The target is the regulator protein FrmR.

Target sequence: MPHSAEDKQRAITRLRRIRGQAEALERAVEAGSDCAPILQQLAAMRGAVHGLMTDLLDSHVRETLMAQPSAAPQALDETLTLLRSYLK

Starting nanobody binder (both chains are numbered sequentially): QVKLEESGGGLVQAGGSLRLSCAASGSVSSIRDIGWFRQAPGKEREFVADITWRENIKYYADSVKGRFTIYRDNYKNTVYLQMNSLKPEDTAVYYCNADDKETSGEYWGQGTQVTVSS

Computed backbone of the complex, before any changes:
């Protein structure tokens, strides 16, 4: 998880963008929009989510390495577990 | 790296219109989307609108849907926000923001003030 105030703010900004996209998509579905535009909107939203995941993983790995890997072996295991979960 | 420059803010009376511009330069091929956020004094920065760089898919917050239009100039790396039927509650600093598909960083413009008088 992001630990600095700056990293937390970036994550919140991306979440607010994703929330706005999800709300717009909900309105498009309710309005009976065609399937192809809905799928395009979903694909774009998936990209935004993927960007957030990448940013959070980068922050977590950097913080784990800065805290000395030998001092926190469980933190390394948690990082690898997160990476494996996103690859599957 | 991507650099963003906003322009087009100003003072306008309620019911009026403004067009904001966000010119992107640098590594623009890595942009996933560009959007607009706004922040009124004492409030959190809130989402306004977004456009995806390649797909040209547009999203709007409920508070601006039907009044604001986001679009991109095909010949320029510039995203516009056309703001019509402006209300005093639209008063805020408007920030352009780009999300990059290849970096963990985010890119912000300097902000442009929009003031809507009653």
């Amino acid at each position: 998880m992001p630990h600095s105030a700056e990293d937390k703010q970036r994550a919140i900004t991306r979440l607010r963008r994703i929330r706005g996209q999800a709300e717009a998509l909900e309105r498009a579905v309710e309005a009976g929009s065609d399937c192809a535009p809905i799928l395009q909107q979903l694909a774009a939203m998936r990209g935004a989510v993927h960007g957030l995941m990448t940013d959070l993983l980068d922050s977590h790995v950097r913080e784990t390495l800065m805290a000395q890997p030998s001092a926190a072996p469980q933190a390394l295991d948690e990082t690898l577990t997160l990476l494996r979960s996103y690859l599957k | 790296q991507v650099k963003l420059e906003e322009s087009g803010g100003g003072l306008v009376q309620a019911g009026g219109s403004l067009r904001l511009s966000c010119a992107a330069s640098g590594s623009v091929s890595s942009i996933r989307d560009i959007g607009w956020f706004r922040q009124a004094p004492g409030k959190e920065r809130e989402f306004v609108a977004d456009i995806t760089w390649r797909e040209n898919i547009k999203y709007y917050a409920d508070s601006v849907k039907g009044r604001f239009t986001i679009y991109r100039d095909n010949y320029k790396n510039t995203v516009y926000l056309q703001m019509n039927s402006l209300k005093p509650e639209d008063t805020a600093v408007y920030y352009c923001n780009a999300d990059d598909k290849e970096t963990s960083g985010e890119y912000w413009g300097q902000g442009t003030q929009v003031t809507v008088s009653s």

All structures and binding outcomes here are computed, and none has been tested by experiment.

Q: Trial 1 applies p.Arg32Lys + p.Thr103Asp + p.Ser104Phe to the starting binder. What happens?

A: Predicted affinity decreases. CDR1 keeps its positive charge, while CDR3 gains an acid and an aromatic ring. Neither version docks reliably in the model, so contacts cannot explain the drop. The start remains the best design so far.

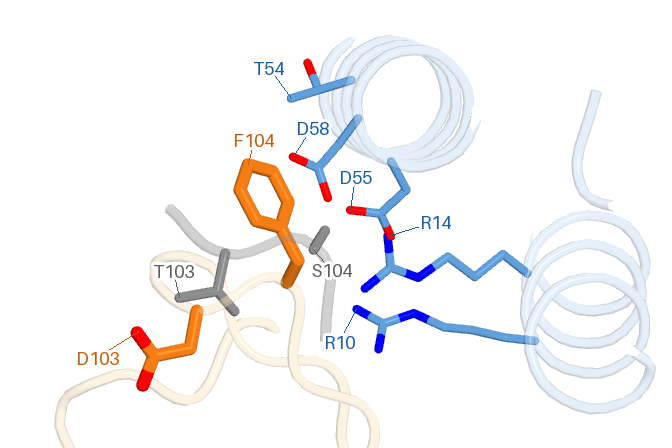
Replacements p.Thr103Asp + p.Ser104Phe near Arg10, Arg14, Thr54, Asp55 and Asp58 of the target, with old side chains gray, new ones orange and target residues blue. In every panel, a dashed line is a polar contact in that particular model; only those that persist from model to model count as bonds in the text.

Q: How does the binder fare in trial 2, with p.Asp33Trp + p.Asn97Tyr?

A: It is a poorer predicted binder. Large aromatics replace small polar residues in CDR1 and CDR3, but its placement stays uncertain. Both replacements are dropped.

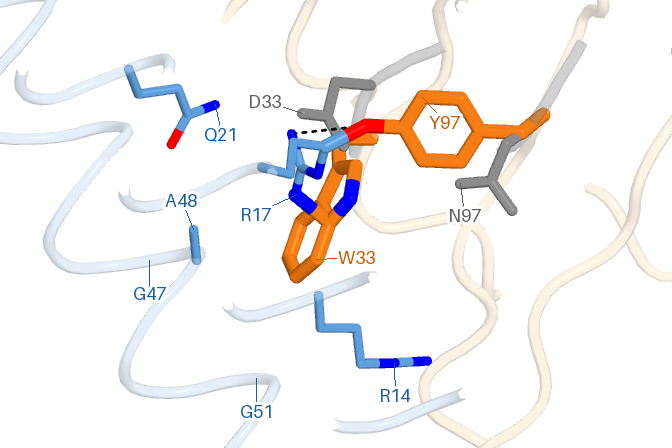
Replacements p.Asp33Trp + p.Asn97Tyr with target Arg14, Arg17, Gln21 and Ala48.

Q: Trial 3 makes p.Asp33Tyr + p.Gly35Glu, both in CDR1. What is the effect?

A: Computed binding goes down. The pair effectively moves an acid along the loop and adds bulk at both positions. No dependable interface emerges, and the start is retained.

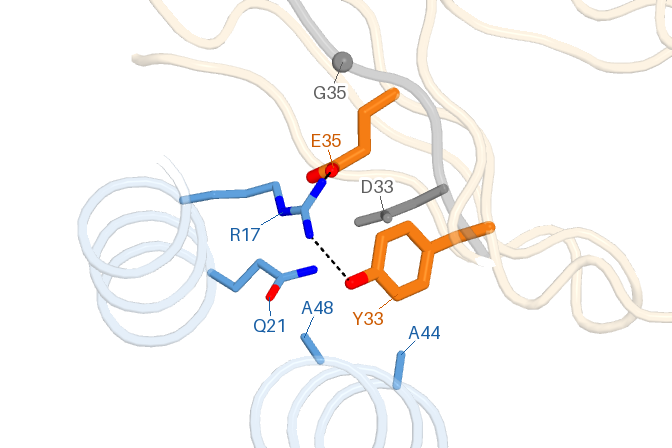
Replacements p.Asp33Tyr + p.Gly35Glu with target Arg17, Gln21, Ala44 and Ala48.

Q: What follows from p.Gly35Ala + p.Glu106Asp in trial 4?

A: Predicted affinity is about the same. Contacts can now be assigned: Ala35 in CDR1 grazes the target's Arg17, and the shortened acid in CDR3, Asp106, rests against its Arg10. They bring no clear advantage, so the pair is not kept.

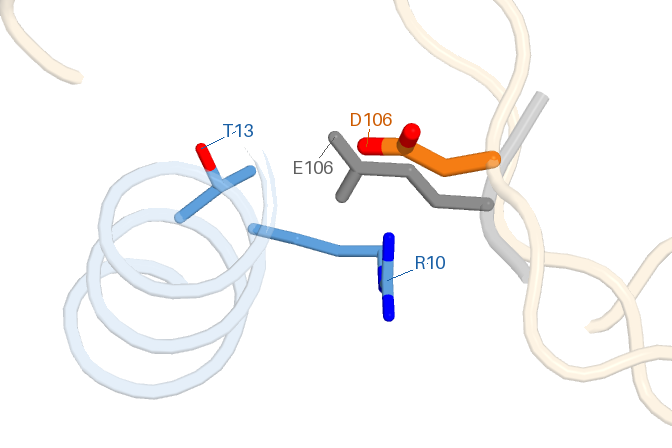
Replacement p.Glu106Asp with target Arg10 and Thr13.

Q: Trial 5 combines p.Gly35Glu + p.Asp50Gln. How does it compare with the start?

A: The combination is expected to hurt and is set aside. CDR1 gains a negative charge and CDR2 loses one. Both trials with Glu35 fare poorly, but neither isolates it or yields a trustworthy complex.

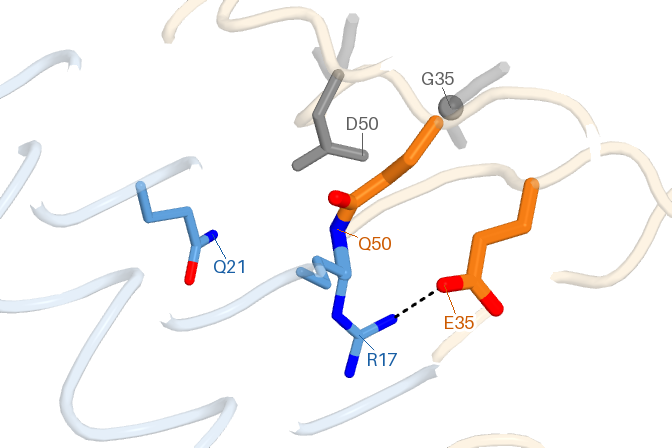
Replacements p.Gly35Glu + p.Asp50Gln with target Arg17 and Gln21.

Q: What does p.Asp33Met + p.Ile57Gly + p.Asp99Ala do in trial 6?

A: It is predicted to impair binding. CDR1 and CDR3 each lose an acid, and CDR2 loses a hydrophobic side chain. The docking is too uncertain to say which matters, and none is adopted.

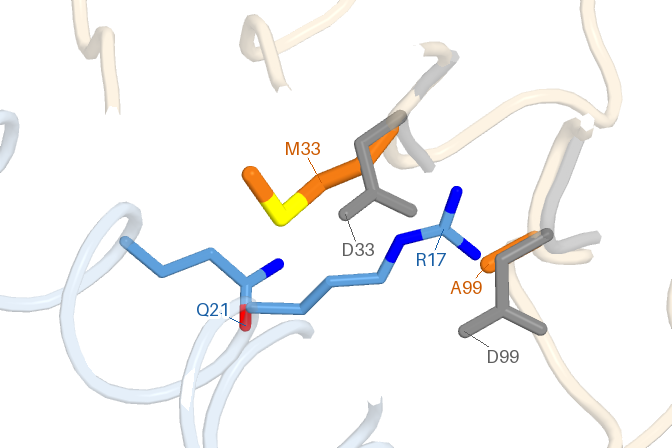
Replacements p.Asp33Met + p.Asp99Ala with target Arg17 and Gln21, the old binder overlaid on the new pose.

Q: Trial 7 brings in p.Asp33Leu + p.Ile57Val + p.Asn97Leu. What is the result?

A: Predicted affinity falls. Leucines make CDR1 and CDR3 more hydrophobic, while valine trims CDR2 by one carbon. The added nonpolar surface does not settle the binder onto the target, so the start stays in place.

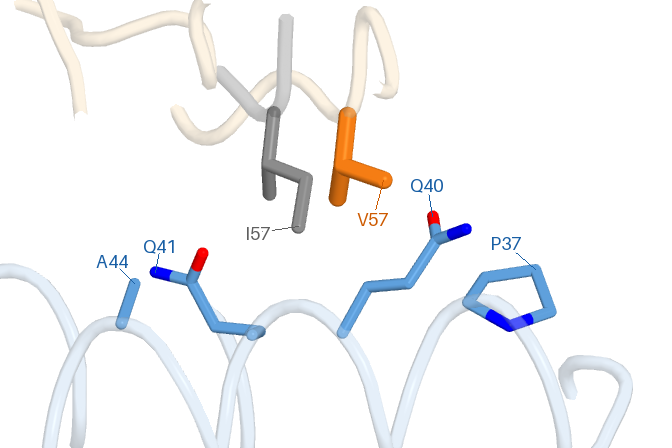
Replacement p.Ile57Val with target Pro37, Gln40, Gln41 and Ala44.

Q: How does p.Tyr59Lys + p.Ser104Gly perform in trial 8?

A: This variant is a poorer predicted binder and is discarded. A CDR2 ring becomes a flexible, positively charged chain, and CDR3 loses a hydroxyl. There are no reliable contacts to account for the result.

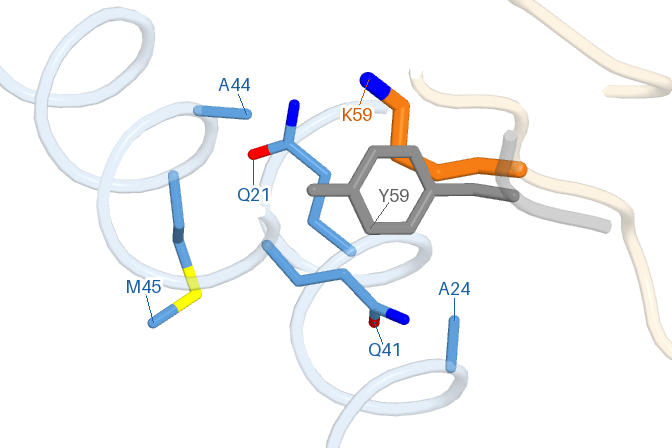
Replacement p.Tyr59Lys with target Gln21, Ala24, Gln41, Ala44 and Met45.

Q: In trial 9, what comes of p.Arg32Lys + p.Asn97Leu + p.Glu106Asp?

A: Computed binding goes down, and the start is retained. The replacements at 32 in CDR1 and 106 in CDR3 preserve charge, whereas Leu97 in CDR3 gives up a hydrogen-bonding amide. The binding mode, and with it the cause, is unresolved.

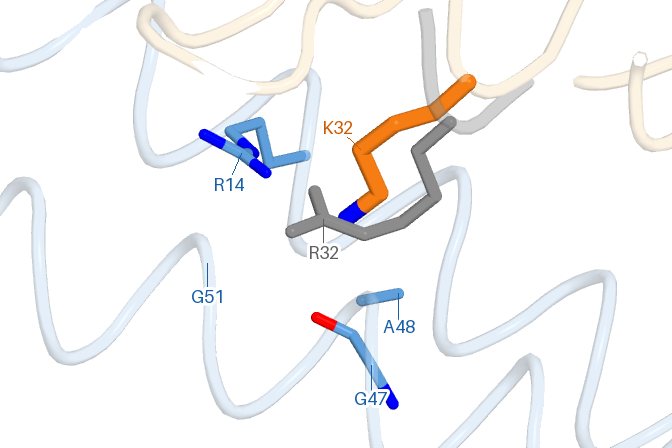
Replacement p.Arg32Lys with target Arg14, Gly47, Ala48 and Gly51.

Q: Trial 10 changes CDR3 through p.Asn97Ile + p.Asp99Gly. What happens?

A: The pair is expected to hurt and is not kept. It removes two polar side chains, again without a credible docking. Every variant with a hydrophobic or aromatic residue at 97 has lost ground, hinting that asparagine is useful, though other replacements always come along.

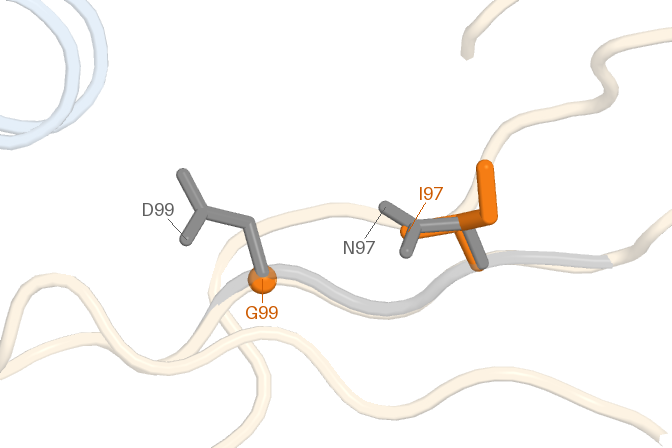
Replacements p.Asn97Ile + p.Asp99Gly, the old binder overlaid on the new pose, with no target residue near enough to draw.

Q: What is the effect of p.Asp100Asn + p.Ser104Asp + p.Glu106Ala in trial 11?

A: Computed binding is essentially unchanged. CDR3 loses two acids and gains one elsewhere, and the binder still has no settled position. The start remains the best design so far.

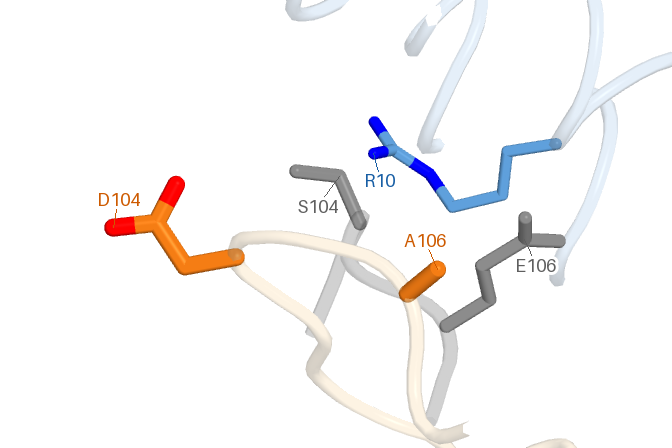
Replacements p.Ser104Asp + p.Glu106Ala with target Arg10, the old binder overlaid on the new pose.

Q: Trial 12 introduces p.Tyr59Trp + p.Gly105Ala. How does it fare?

A: Predicted affinity holds about level. Position 59 in CDR2 stays aromatic but grows, and CDR3 gains a methyl group. The complex remains uncertain, and neither replacement is carried forward.

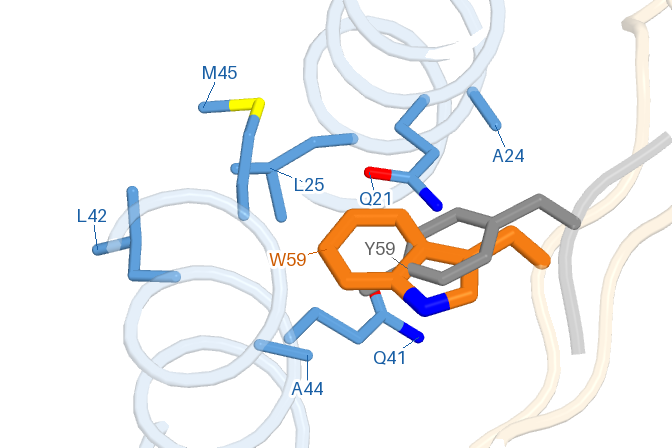
Replacement p.Tyr59Trp with target Gln21, Ala24, Leu25, Gln41 and Met45.

Q: What does trial 13 show for p.Asp33Tyr + p.Gly35Ser + p.Asp50Thr?

A: The set is predicted to impair binding and is dropped. It puts hydroxyl-bearing residues into CDR1 and CDR2 at the cost of two acids. Without a reliable structure, the loss cannot be traced to any one of them.

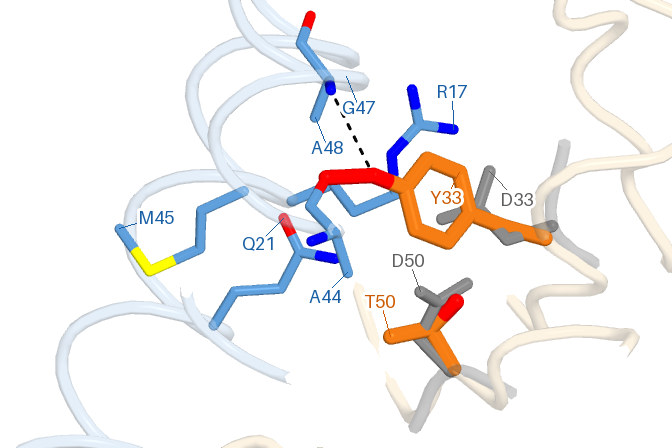
Replacements p.Asp33Tyr + p.Asp50Thr with target Arg17, Gln21, Ala44 and Ala48.

Q: How does the binder respond to p.Asp33Phe + p.Ser104Asn in trial 14?

A: Predicted affinity increases greatly, and a well-defined complex appears. Phe33 in CDR1 lies against the target's Arg17, Gln21, Ala44 and Ala48. The alanines and the carbon stretches of the longer side chains plausibly suit a nonpolar ring better than a charged aspartate. Asn104 in CDR3 hydrogen-bonds through its backbone to the target's Arg14, bonds to the backbone of its Gly51, and sits against Gly51 and Thr54.

The two replacements share the credit here. Earlier aromatic and hydrophobic residues at 33 came with other changes, so either those companions or the side chain's exact shape could explain the difference. This pair is carried forward as the best design so far.

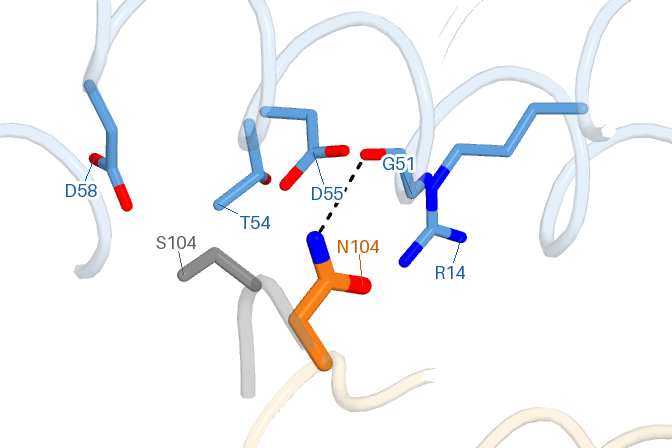
Replacement p.Ser104Asn with target Arg14, Gly51, Thr54, Asp55 and Asp58.

Q: Trial 15 applies p.Phe33Asp + p.Gly105Ala to that design. What happens?

A: Computed binding goes down sharply. The ring that met the target's Arg17, Gln21, Ala44 and Ala48 is gone, and the binder no longer docks reliably despite retaining Asn104. Gly105 in CDR3 had only brushed the target's Arg14, and Ala105 was part of a neutral pair in trial 12, so losing Phe33 is the likelier cause. Both replacements are rejected.

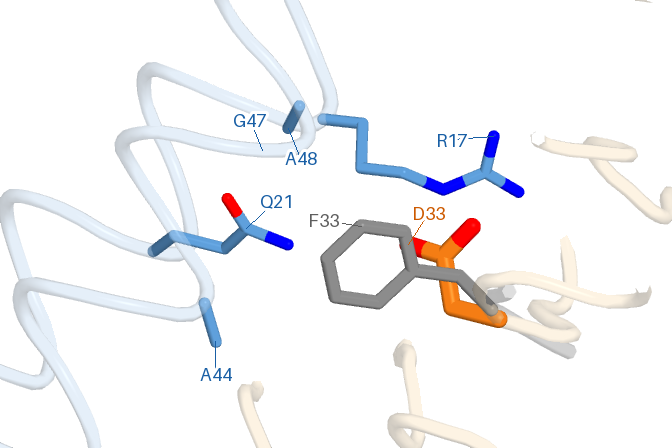
Replacement p.Phe33Asp with target Arg17, Gln21, Ala44, Gly47 and Ala48.

Q: What does p.Asn104Ser + p.Gly105Ala do to the best design so far in trial 16?

A: It makes a poorer predicted binder, though the complex stays defined. Ser104 keeps the backbone hydrogen bond to the target's Arg14 and the contact with Thr54, but loses Gly51. Instead it meets the target's Asp55 and hydrogen-bonds to Asp58. Ala105, like glycine, only skims Arg14.

Elsewhere, the binder's Lys58 loses its backbone bond to target Gln41, its Glu106 leaves target Thr13, and its Lys65 nears the like charge of target Arg27. The longer asparagine may hold CDR3 in a more suitable position. Since trials 15 and 16 share Ala105, their difference suggests that Phe33 matters more than Asn104. Neither replacement is kept.

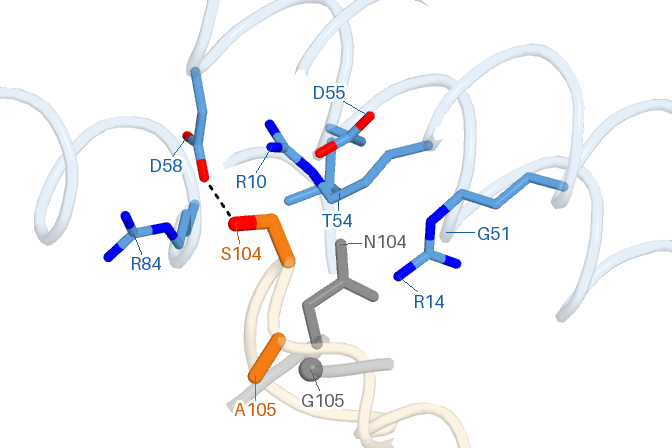
Replacements p.Asn104Ser + p.Gly105Ala with target Arg14, Gly51, Thr54, Asp55 and Asp58.

Q: Trial 17 alters all three loops with p.Arg32Tyr + p.Tyr59Thr + p.Glu106His. What is the outcome?

A: Predicted affinity decreases. Tyr32 keeps the contact with target Gly47 and removes a positive charge near target Arg14, while His106 adds Arg14 to the existing contacts with target Arg10 and Thr13. However, Tyr59 had lain across the target's Gln21, Ala24 and Gln41 and hydrogen-bonded to the Gln41 backbone, and the shorter Thr59 reaches only Gln21.

The binder's Asp99 gains a salt bridge with target Arg17, and its Asn104 gains a hydrogen bond to Arg14 but no longer nestles against Gly51. Its Lys58 loses the bond to Gln41, and its Lys65 trades packing with Arg27 for an unfavorable charge pairing. The weakened CDR2 contacts plausibly outweigh the gains, though no replacement is isolated. The trial 14 design stays.

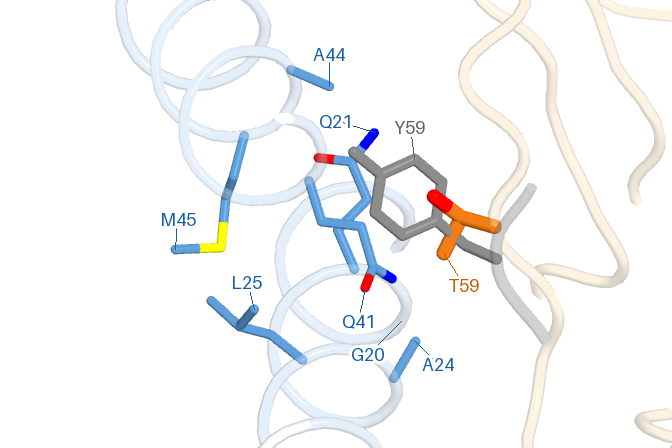
Replacement p.Tyr59Thr with target Gln21, Ala24, Gln41 and Met45.

Q: How does p.Lys58Asn + p.Gly105Ala + p.Glu106Asn fare in trial 18?

A: It is predicted to improve binding. Asn58 in CDR2 keeps the backbone hydrogen bond to target Gln41 while shedding a positive charge, which may suit this arginine-rich surface. Ala105 still makes only glancing contact with target Arg14. In CDR3, Glu106 had rested against the target's Arg10 and Thr13, whereas Asn106 hydrogen-bonds to its Arg17. The binder's framework Asp62 also comes against target Glu23.

The new bond to Arg17 is a plausible contributor, but the gain belongs to the set, and all three replacements are kept.

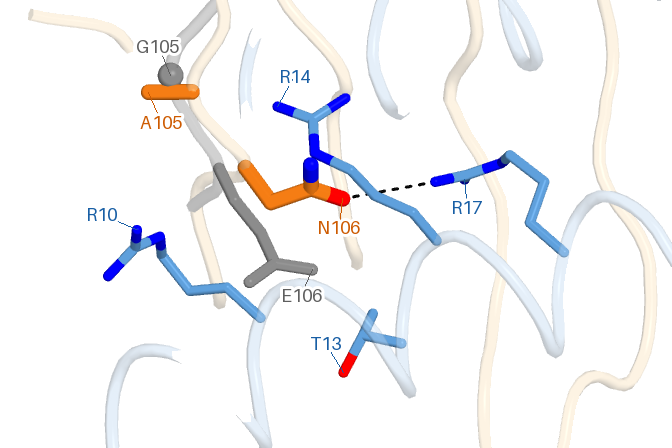
Replacements p.Gly105Ala + p.Glu106Asn with target Arg10, Thr13, Arg14 and Arg17.

The best design overall carries p.Asp33Phe + p.Lys58Asn + p.Ser104Asn + p.Gly105Ala + p.Glu106Asn. It is a far better predicted binder than the start, with a confidently modeled interface.

Its sequence is: QVKLEESGGGLVQAGGSLRLSCAASGSVSSIRFIGWFRQAPGKEREFVADITWRENINYYADSVKGRFTIYRDNYKNTVYLQMNSLKPEDTAVYYCNADDKETNANYWGQGTQVTVSS

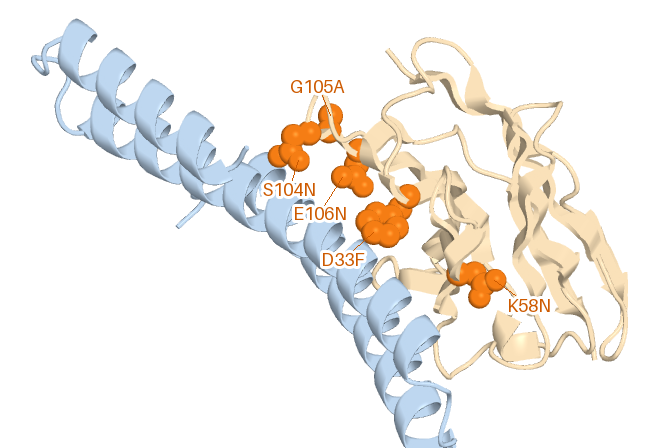
The final complex, with the target pale blue, the binder pale orange and side chains that differ from the start as orange spheres.

On FrmR's helical face, the predictions favor a nonpolar ring at binder position 33, with phenylalanine the supported choice, against the target's Arg17, Gln21, Ala44 and Ala48. They also favor asparagine at 104, reaching the target's Gly51 backbone, and appear to favor a large ring such as Tyr59 across its Gln21, Ala24 and Gln41.

The target's arginines are met by acids and amides. Arg17 forms a salt bridge with the binder's Asp50 and hydrogen bonds with its Asn97 and Asn106, while Arg14 pairs with its Asp99. The binder's framework contributes salt bridges from Glu44 to target Arg16 and from Asp62 to target Arg27, plus aromatic packing from Phe37, Phe47 and Trp108, although none of these framework positions is varied.

The predictions argue most strongly against aspartate at binder position 33, and also against serine at 104. More tentatively, since the replacements come in groups, they disfavor glutamate at 35, nonaromatic residues at 59, and removing the polar side chains at 50, 97 and 99.